Student: Which surface does this minibinder cover? Its target is a cyclic nucleotide-binding domain-containing protein from a Myxococcales bacterium.

Target: MLSTVEKVLFLKTVDLFSAIPGSDLTHIAGVTEEEDLLDGDQFIQQGETGDSLFLIVEGEVEIKVGGTAVATLGERQVVGEMSILDSETRSADCFAKGPTTLLKLRKGEFDDIMAEKPEIARGILKVLTGRLRKKNAEVSQD

Starting binder: MLPSTEEVEEALFEVIDKFVAHEESLTLEDLDKIEKKILSKNYSPENRERIQRFFKFYRRLLR

This is the structural model for those sequences.
């Protein structure tokens, strides 16, 4: 069980929150919920309405589209943010790969953060552009 | 008089504010020195464990 101080420290290492001052991270930490998963636990189902995003504190997450594994995400990465940002349904199934600890942030709390801390837009851009660069690199290697 | 839980948490927040918020890179050696200095005082067993957990977690994030 992470303390508030440990959550704040972790949040500072996540690209999504990298532009948010440490003094504001205490509130964000307070509205996150810790979830502990076992290997194979599903926490995002393709096609469902997304109500939360997740931050990987420890462990790994496997992403599957139509049953096919397409990516593995690790510590300090964000999962499930796209359906929160664009209001579309979940685009993939997500499973814990090994024992995994997540911090859950509900859409309503995230929307409040965006309204109060516009600097989070730089963190959102950093996450999205990083993913786009990774995808471009994978296509180029073909 | 042993430091309260609140005083311990304030000290740990100061570590975060000083080094993370100012974008300074800390080495594992830097963390060892900071932890040793903080633990040079006497604490309740619970608060000593809280401090040790924080620095163990911080070291993990730096790897």
């Amino acid at each position: 069980m992470l303390s508030t101080v440990e959550k704040v420290l972790f949040l500072k290492t996540v690209d999504l929150f990298s532009a948010i001052p440490g003094s504001d991270l205490t509130h964000i930490a307070g509205v996150t919920e810790e979830e502990d998963l076992l290997d194979g636990d599903q926490f995002i189902q393709q096609g469902e309405t997304g109500d939360s995003l997740f931050l990987i504190v420890e462990g790994e997450v496997e992403i599957k589209v139509g049953g096919t594994a397409v990516a593995t995400l690790g510590e300090r990465q964000v999962v499930g943010e796209m359906s929160i940002l664009d209001s579309e349904t979940r685009s993939a199934d997500c499973f814990a790969k090994g024992p995994t600890t997540l911090l859950k942030l509900r859409k309503g709390e995230f929307d409040d953060i965006m309204a109060e801390k516009p600097e989070i837009a730089r963190g959102i851009l950093k996450v999205l552009t990083g993913r786009l660069r990774k995808k471009n690199a994978e296509v180029s290697q073909d | 008089m042993l430091p309260s839980t609140e005083e311990v948490e304030e000290a740990l927040f100061e570590v975060i504010d000083k080094f993370v918020a100012h974008e300074e890179s800390l080495t594992l050696e830097d963390l060892d020195k900071i932890e040793k200095k903080i633990l040079s005082k006497n604490y309740s067993p619970e608060n000593r464990e809280r401090i040790q957990r924080f620095f163990k977690f911080y070291r993990r994030l730096l790897r």

Tutor: It covers a hydrophobic patch near the target's N-terminus, formed by L2, V5, V8, L9, F10 and V57 and bordered by charged E6, K12, E58 and E75. The binder meets it mainly with its first and third helices. All structures and binding outcomes here are computed, with no experiment behind them.

Student: Binder E9, L12 and F54 touch target V5, and F54 also meets target L9. Should E9->L, L12->Y and F54->H together enhance or reduce affinity?

Tutor: They are expected to reduce it greatly. The mutant has no reliable placement on the target. Polar histidine may suit the hydrophobic patch poorly, but any of the three substitutions could contribute.

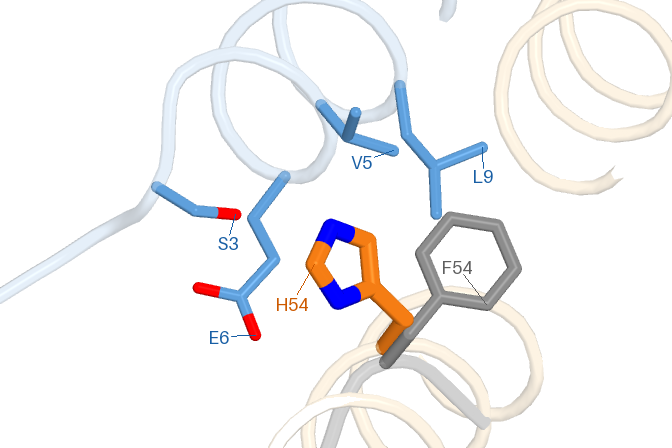
Binder F54->H is overlaid on the earlier pose near target V5, E6 and L9, with the old side chain gray, the new one orange and target residues blue. The close-ups each come from a single predicted structure, whose polar contacts are dashed; the discussion ignores those that don't recur across predictions.

Student: Binder E9 touches target V5, and binder V20 rests against target K12. Does a mutant with E9->K and V20->T keep, gain or lose binding?

Tutor: It is likely to keep it, and the starting design remains the current lead. Both contacts persist, suggesting that these sites tolerate a reversed charge and a small polar side chain, respectively.

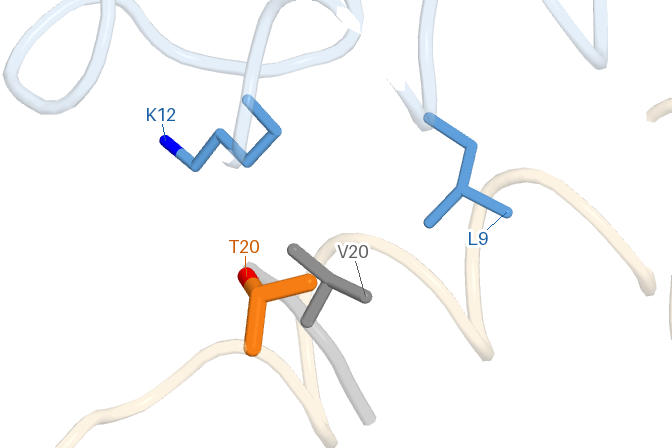
Binder V20->T is shown beside target L9 and K12.

Student: Binder F13 lies against target V5 and V8, and binder V20 against target K12. True or false: F13->R with V20->Y costs binding.

Tutor: True, binding is predicted to fall. The tyrosine touches target K12 and P21, but the arginine only grazes target V5 and T26. Lost hydrophobic packing at binder position 13 may outweigh the added contact.

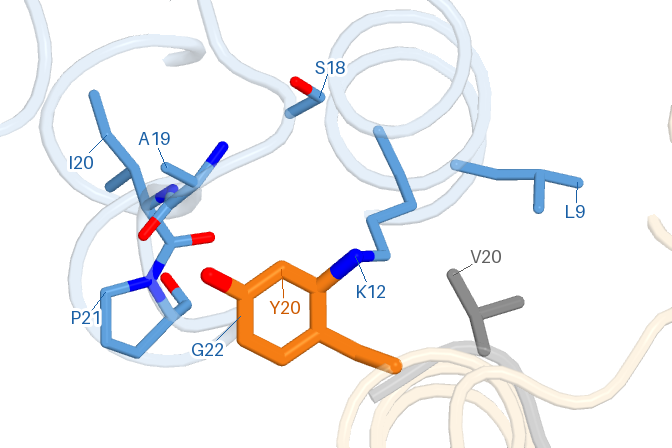
Binder V20->Y is shown near target K12, S18 and P21.

Student: Binder F13 covers target V5 and V8, F54 covers target V5 and L9, and L61 covers target L9 and F10. Is binding lost with F13->W, F54->W and L61->T?

Tutor: Yes, predicted binding declines sharply, with no convincing bound arrangement. The tryptophans may crowd the interface, while threonine offers less hydrophobic surface than leucine.

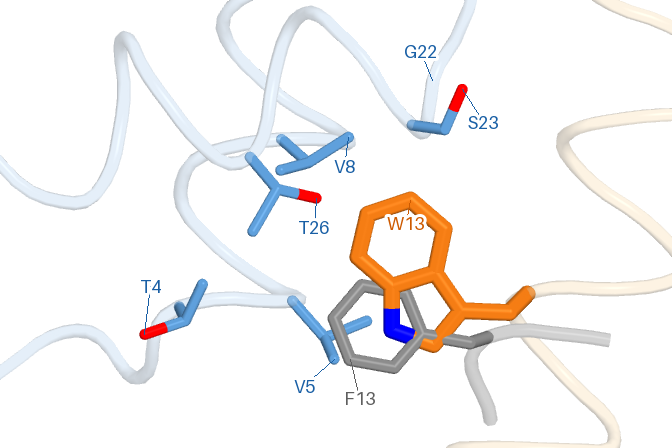
Binder F13->W is shown near target V5, V8 and T26.

Student: Binder L12 touches target V5, while binder Y58 and L61 share target L9, with L61 also on target F10. Do L12->V, Y58->F and L61->Q give the target a stronger partner?

Tutor: No, a much weaker one is predicted, and its position is uncertain. Putting glutamine's polar amide against hydrophobic residues is a plausible cause, though it isn't isolated.

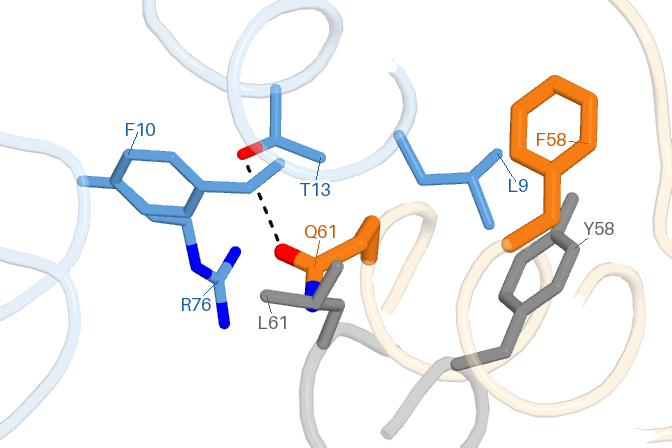
Binder L61->Q and Y58->F are shown near target L9, F10 and T13.

Student: Binder R53 hydrogen-bonds to the target's M1 backbone and forms a salt bridge with its E6. Binder F57 contacts target L2, E6, F10 and V57, and binder R63 brushes target R76. Do R53->I, F57->L and R63->L make a weaker binder?

Tutor: Yes, far weaker in the prediction, with no dependable pose. Isoleucine cannot reproduce arginine's polar bonds, and leucine may fill less space than the ring at binder position 57.

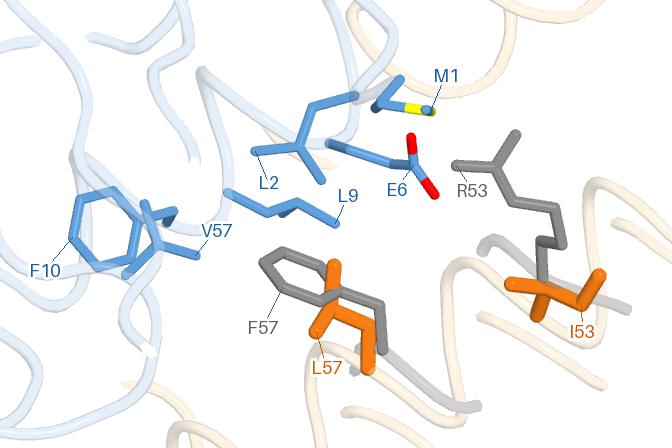
Binder F57->L and R53->I are shown near target M1, L2, E6, F10 and V57.

Student: Binder S44 sits in a loop without lasting target contact. Binder R60 hydrogen-bonds to the target's V57 backbone, touches its E58 and pairs with its E75. Are S44->T and R60->M affinity-enhancing or affinity-reducing?

Tutor: They are expected to be enhancing, and this mutant becomes the current lead. The threonine makes no steady contact either, and methionine retains packing against target E58 without the polar bonds. These contacts don't explain the gain.

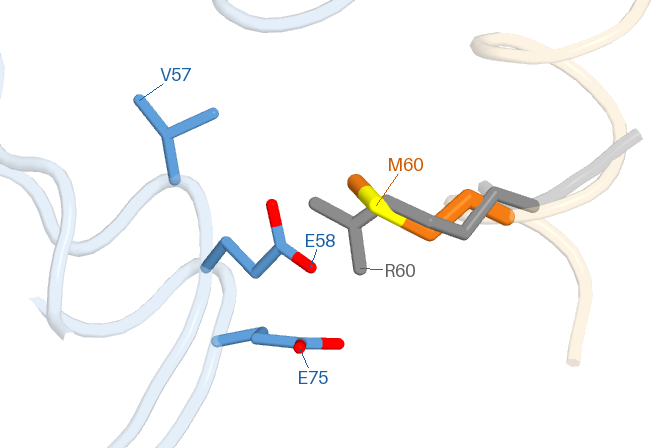
Binder R60->M is shown beside target V57, E58 and E75.

Student: Binder R63 now forms a salt bridge with target E75. Binder V20 still meets target K12, and F54 meets target V5 and L9. Is binding kept, gained or lost with V20->Q, F54->Y and R63->E?

Tutor: Much of it is likely to be lost, and no clear binding geometry emerges. Glutamate may repel target E75, and tyrosine's hydroxyl may be costly to bury.

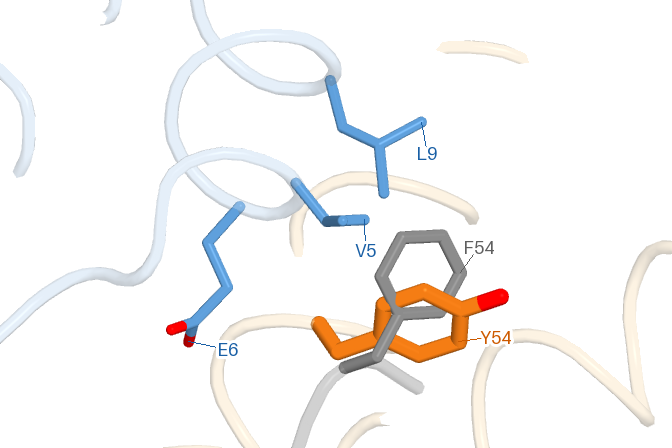
Binder F54->Y is shown beside target V5, E6 and L9.

Student: Binder R53 bonds with target M1 and E6, beside binder F54 on target V5 and L9. True or false: R53->K with F54->N sacrifices binding.

Tutor: True, the predicted loss is large, and the mutant can't be placed with confidence. Lysine preserves charge but has different hydrogen-bonding geometry, and asparagine probably replaces the ring's packing poorly.

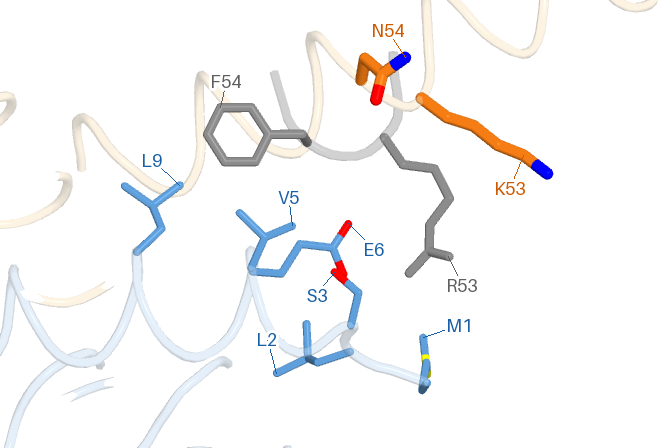
Binder F54->N and R53->K are overlaid on the earlier pose near target M1, V5, E6 and L9.

Student: Binder V20 touches target K12, binder E23 has no stable contact, and binder Y58 touches target L9. Is binding lost with V20->A, E23->I and Y58->F?

Tutor: No, a gain is predicted, and all three enter the current lead. Alanine and phenylalanine keep the old contacts, the loop's new isoleucine reaches target T13, and binder R53 adds packing against target E6. Broader nonpolar coverage may help. Y58->F also looks less likely to have caused the earlier loss alongside L12->V and L61->Q.

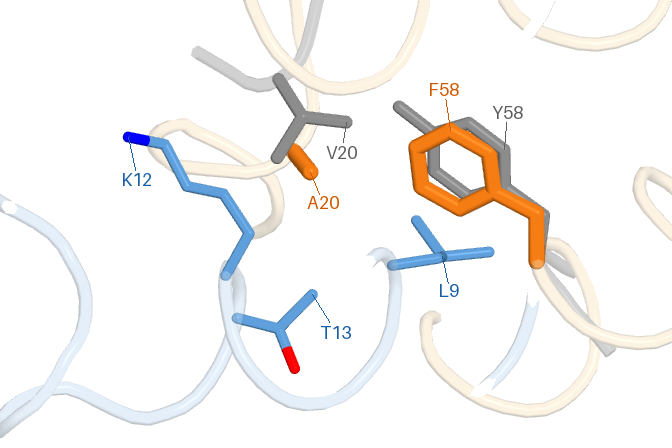
Binder V20->A and Y58->F are shown near target L9, K12 and T13.

Student: Binder E9 touches target V5, F13 touches target V5 and V8, and M60 now just skims target V57. Do E9->T, F13->L and M60->R make a stronger partner than the current lead?

Tutor: Yes, a stronger one is predicted, so this becomes the current lead. The threonine has no steady contact, while leucine meets target V8, G22 and T26. Arginine regains its bonds to target V57 and E75, and binder D17 gains a salt bridge with target K12. The first helix may fit better. Since gains accompany both removing and restoring binder R60, its own contribution is unclear.

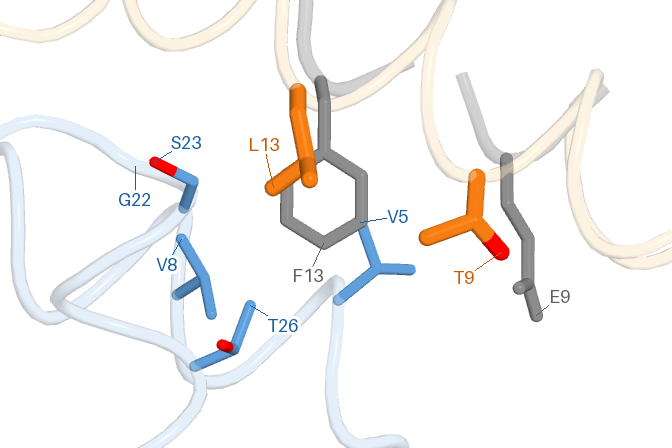
Binder F13->L and E9->T are shown near target V5, V8, G22 and T26.

Student: Binder I16 nestles against target V8, L9 and K12, F54 against target V5 and L9, and L61 against target L9 and F10. Do I16->M, F54->M and L61->I weaken the binder?

Tutor: Yes, it is modelled as far weaker, without a trustworthy pose. All three remain hydrophobic, so shape probably matters too around target L9.

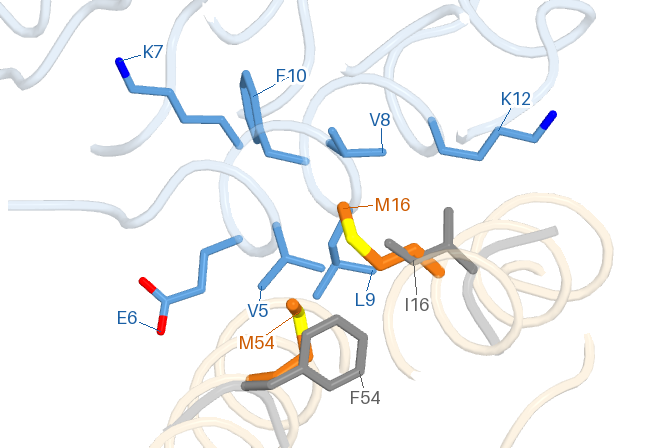
Binder I16->M and F54->M are overlaid on the earlier pose near target V5, V8, L9 and K12.

Student: Binder L12 contacts target V5, I16 contacts target V8, L9 and K12, and A20 also meets target K12. Should L12->M, I16->M and A20->N raise or lower affinity?

Tutor: They are expected to lower it greatly, leaving the placement unresolved. Flexible methionines may pack less snugly than the branched residues they replace, though the asparagine could also contribute.

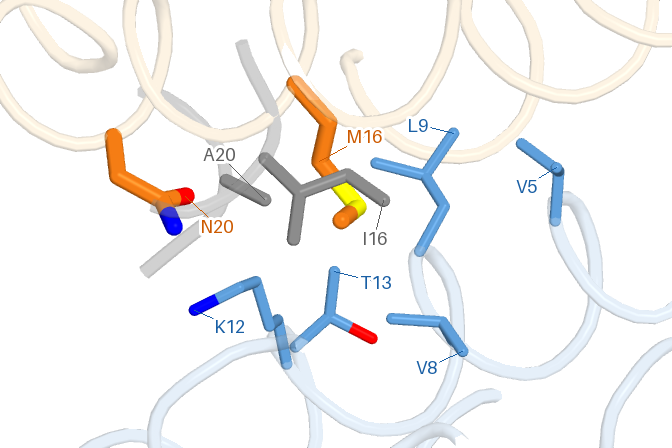
Binder I16->M and A20->N are shown near target V8, L9 and K12.

Student: Binder A21 lightly brushes target K12 and S18, while binder F54 covers target V5 and L9. Does A21->S with F54->Y keep, gain or lose binding?

Tutor: It is likely to lose a great deal, with no well-defined complex. Each substitution adds only a hydroxyl. The tyrosine is the likelier culprit, because its hydrophobic neighbours offer that group no side-chain hydrogen bond.

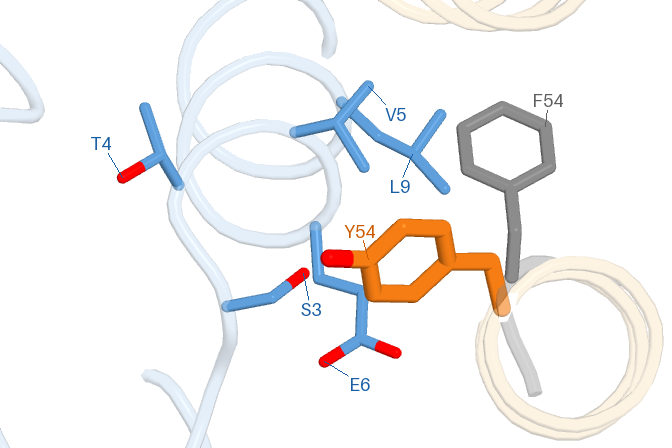
Binder F54->Y is overlaid on the earlier pose near target S3, V5 and L9.

Student: Binder F54 sits on target V5 and L9, and binder F57 spans target L2, E6, L9, F10 and V57. True or false: F54->Y with F57->I costs binding.

Tutor: True, predicted binding drops. The binder adopts a different pose, with tyrosine on target M82, L128 and L132, and isoleucine on target M82, L85, D86 and L128. The shift suggests that the phenylalanine pair helps select the original patch.

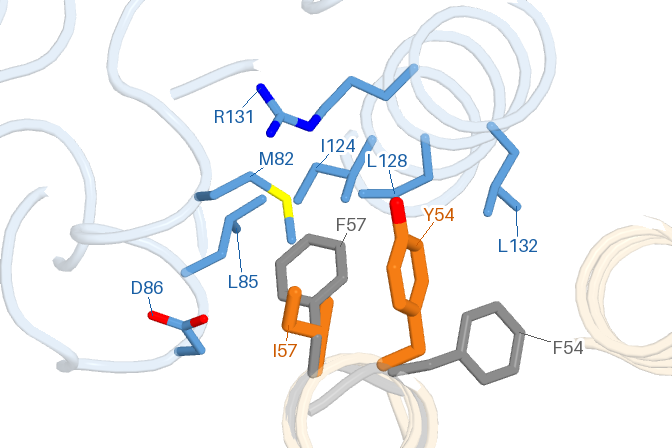
Binder F57->I and F54->Y are shown near target M82, L85, L128 and L132, with the earlier binder overlaid on the mutant.

Student: Binder L13 meets target V8, G22 and T26, A21 grazes target K12 and S18, and L61 covers target L9 and F10. Is binding lost with L13->F, A21->I and L61->I?

Tutor: Yes, predicted binding declines steeply. The phenylalanine touches target V5, V8 and S23, binder I21 scarcely reaches target S18, and binder I61 keeps leucine's partners. Binder R60 trades its bonds to target V57 and E75 for a salt bridge with target E58. Altered side-chain shapes may shift how the helices sit, but no single substitution can be blamed.

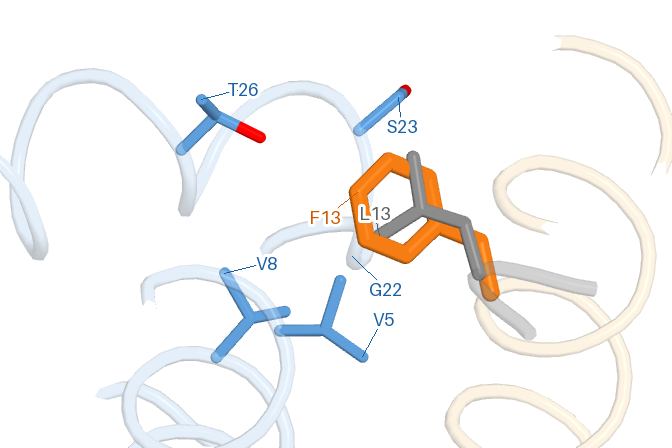
Binder L13->F is shown near target V5, V8 and S23.

Student: Which design comes out best overall?

Tutor: The current lead, which has a confidently modelled interface and is predicted to bind far better than the start. It carries E9->T, F13->L, V20->A, E23->I, S44->T and Y58->F, with binder R60 restored.

Final binder: MLPSTEEVTEALLEVIDKFAAHIESLTLEDLDKIEKKILSKNYTPENRERIQRFFKFFRRLLR

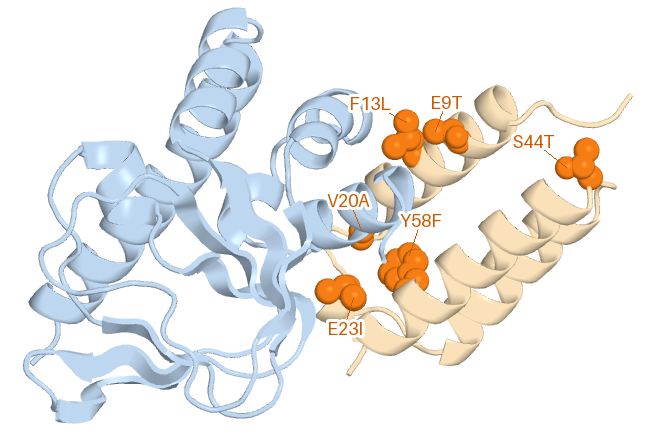
The whole final complex is shown with the target pale blue, the binder pale orange and side chains that differ from the start as orange spheres.

Student: What does this target want from a binder?

Tutor: The predictions favor closely fitted hydrophobic side chains over target V5, V8, L9 and F10. The binder supplies branched L12, L13 and I16 from its first helix, and F54, F57, F58 and L61 from its third. In its loop, small A20 suffices against target K12, and I23 extends coverage to target T13.

Around that core, they favor complementary charges: binder D17 for target K12, binder R53 for target E6, and binder R60 and R63 for target E75. Binder positions 9, 20 and 60 allow some variety.

They argue against polar or differently shaped replacements in the core. Every mutant changing binder I16, F54, F57 or L61 loses predicted binding, as does every one changing binder L12, R53 or R63. Because the substitutions always come in groups, these preferences are firmer for the whole pattern than for any one residue.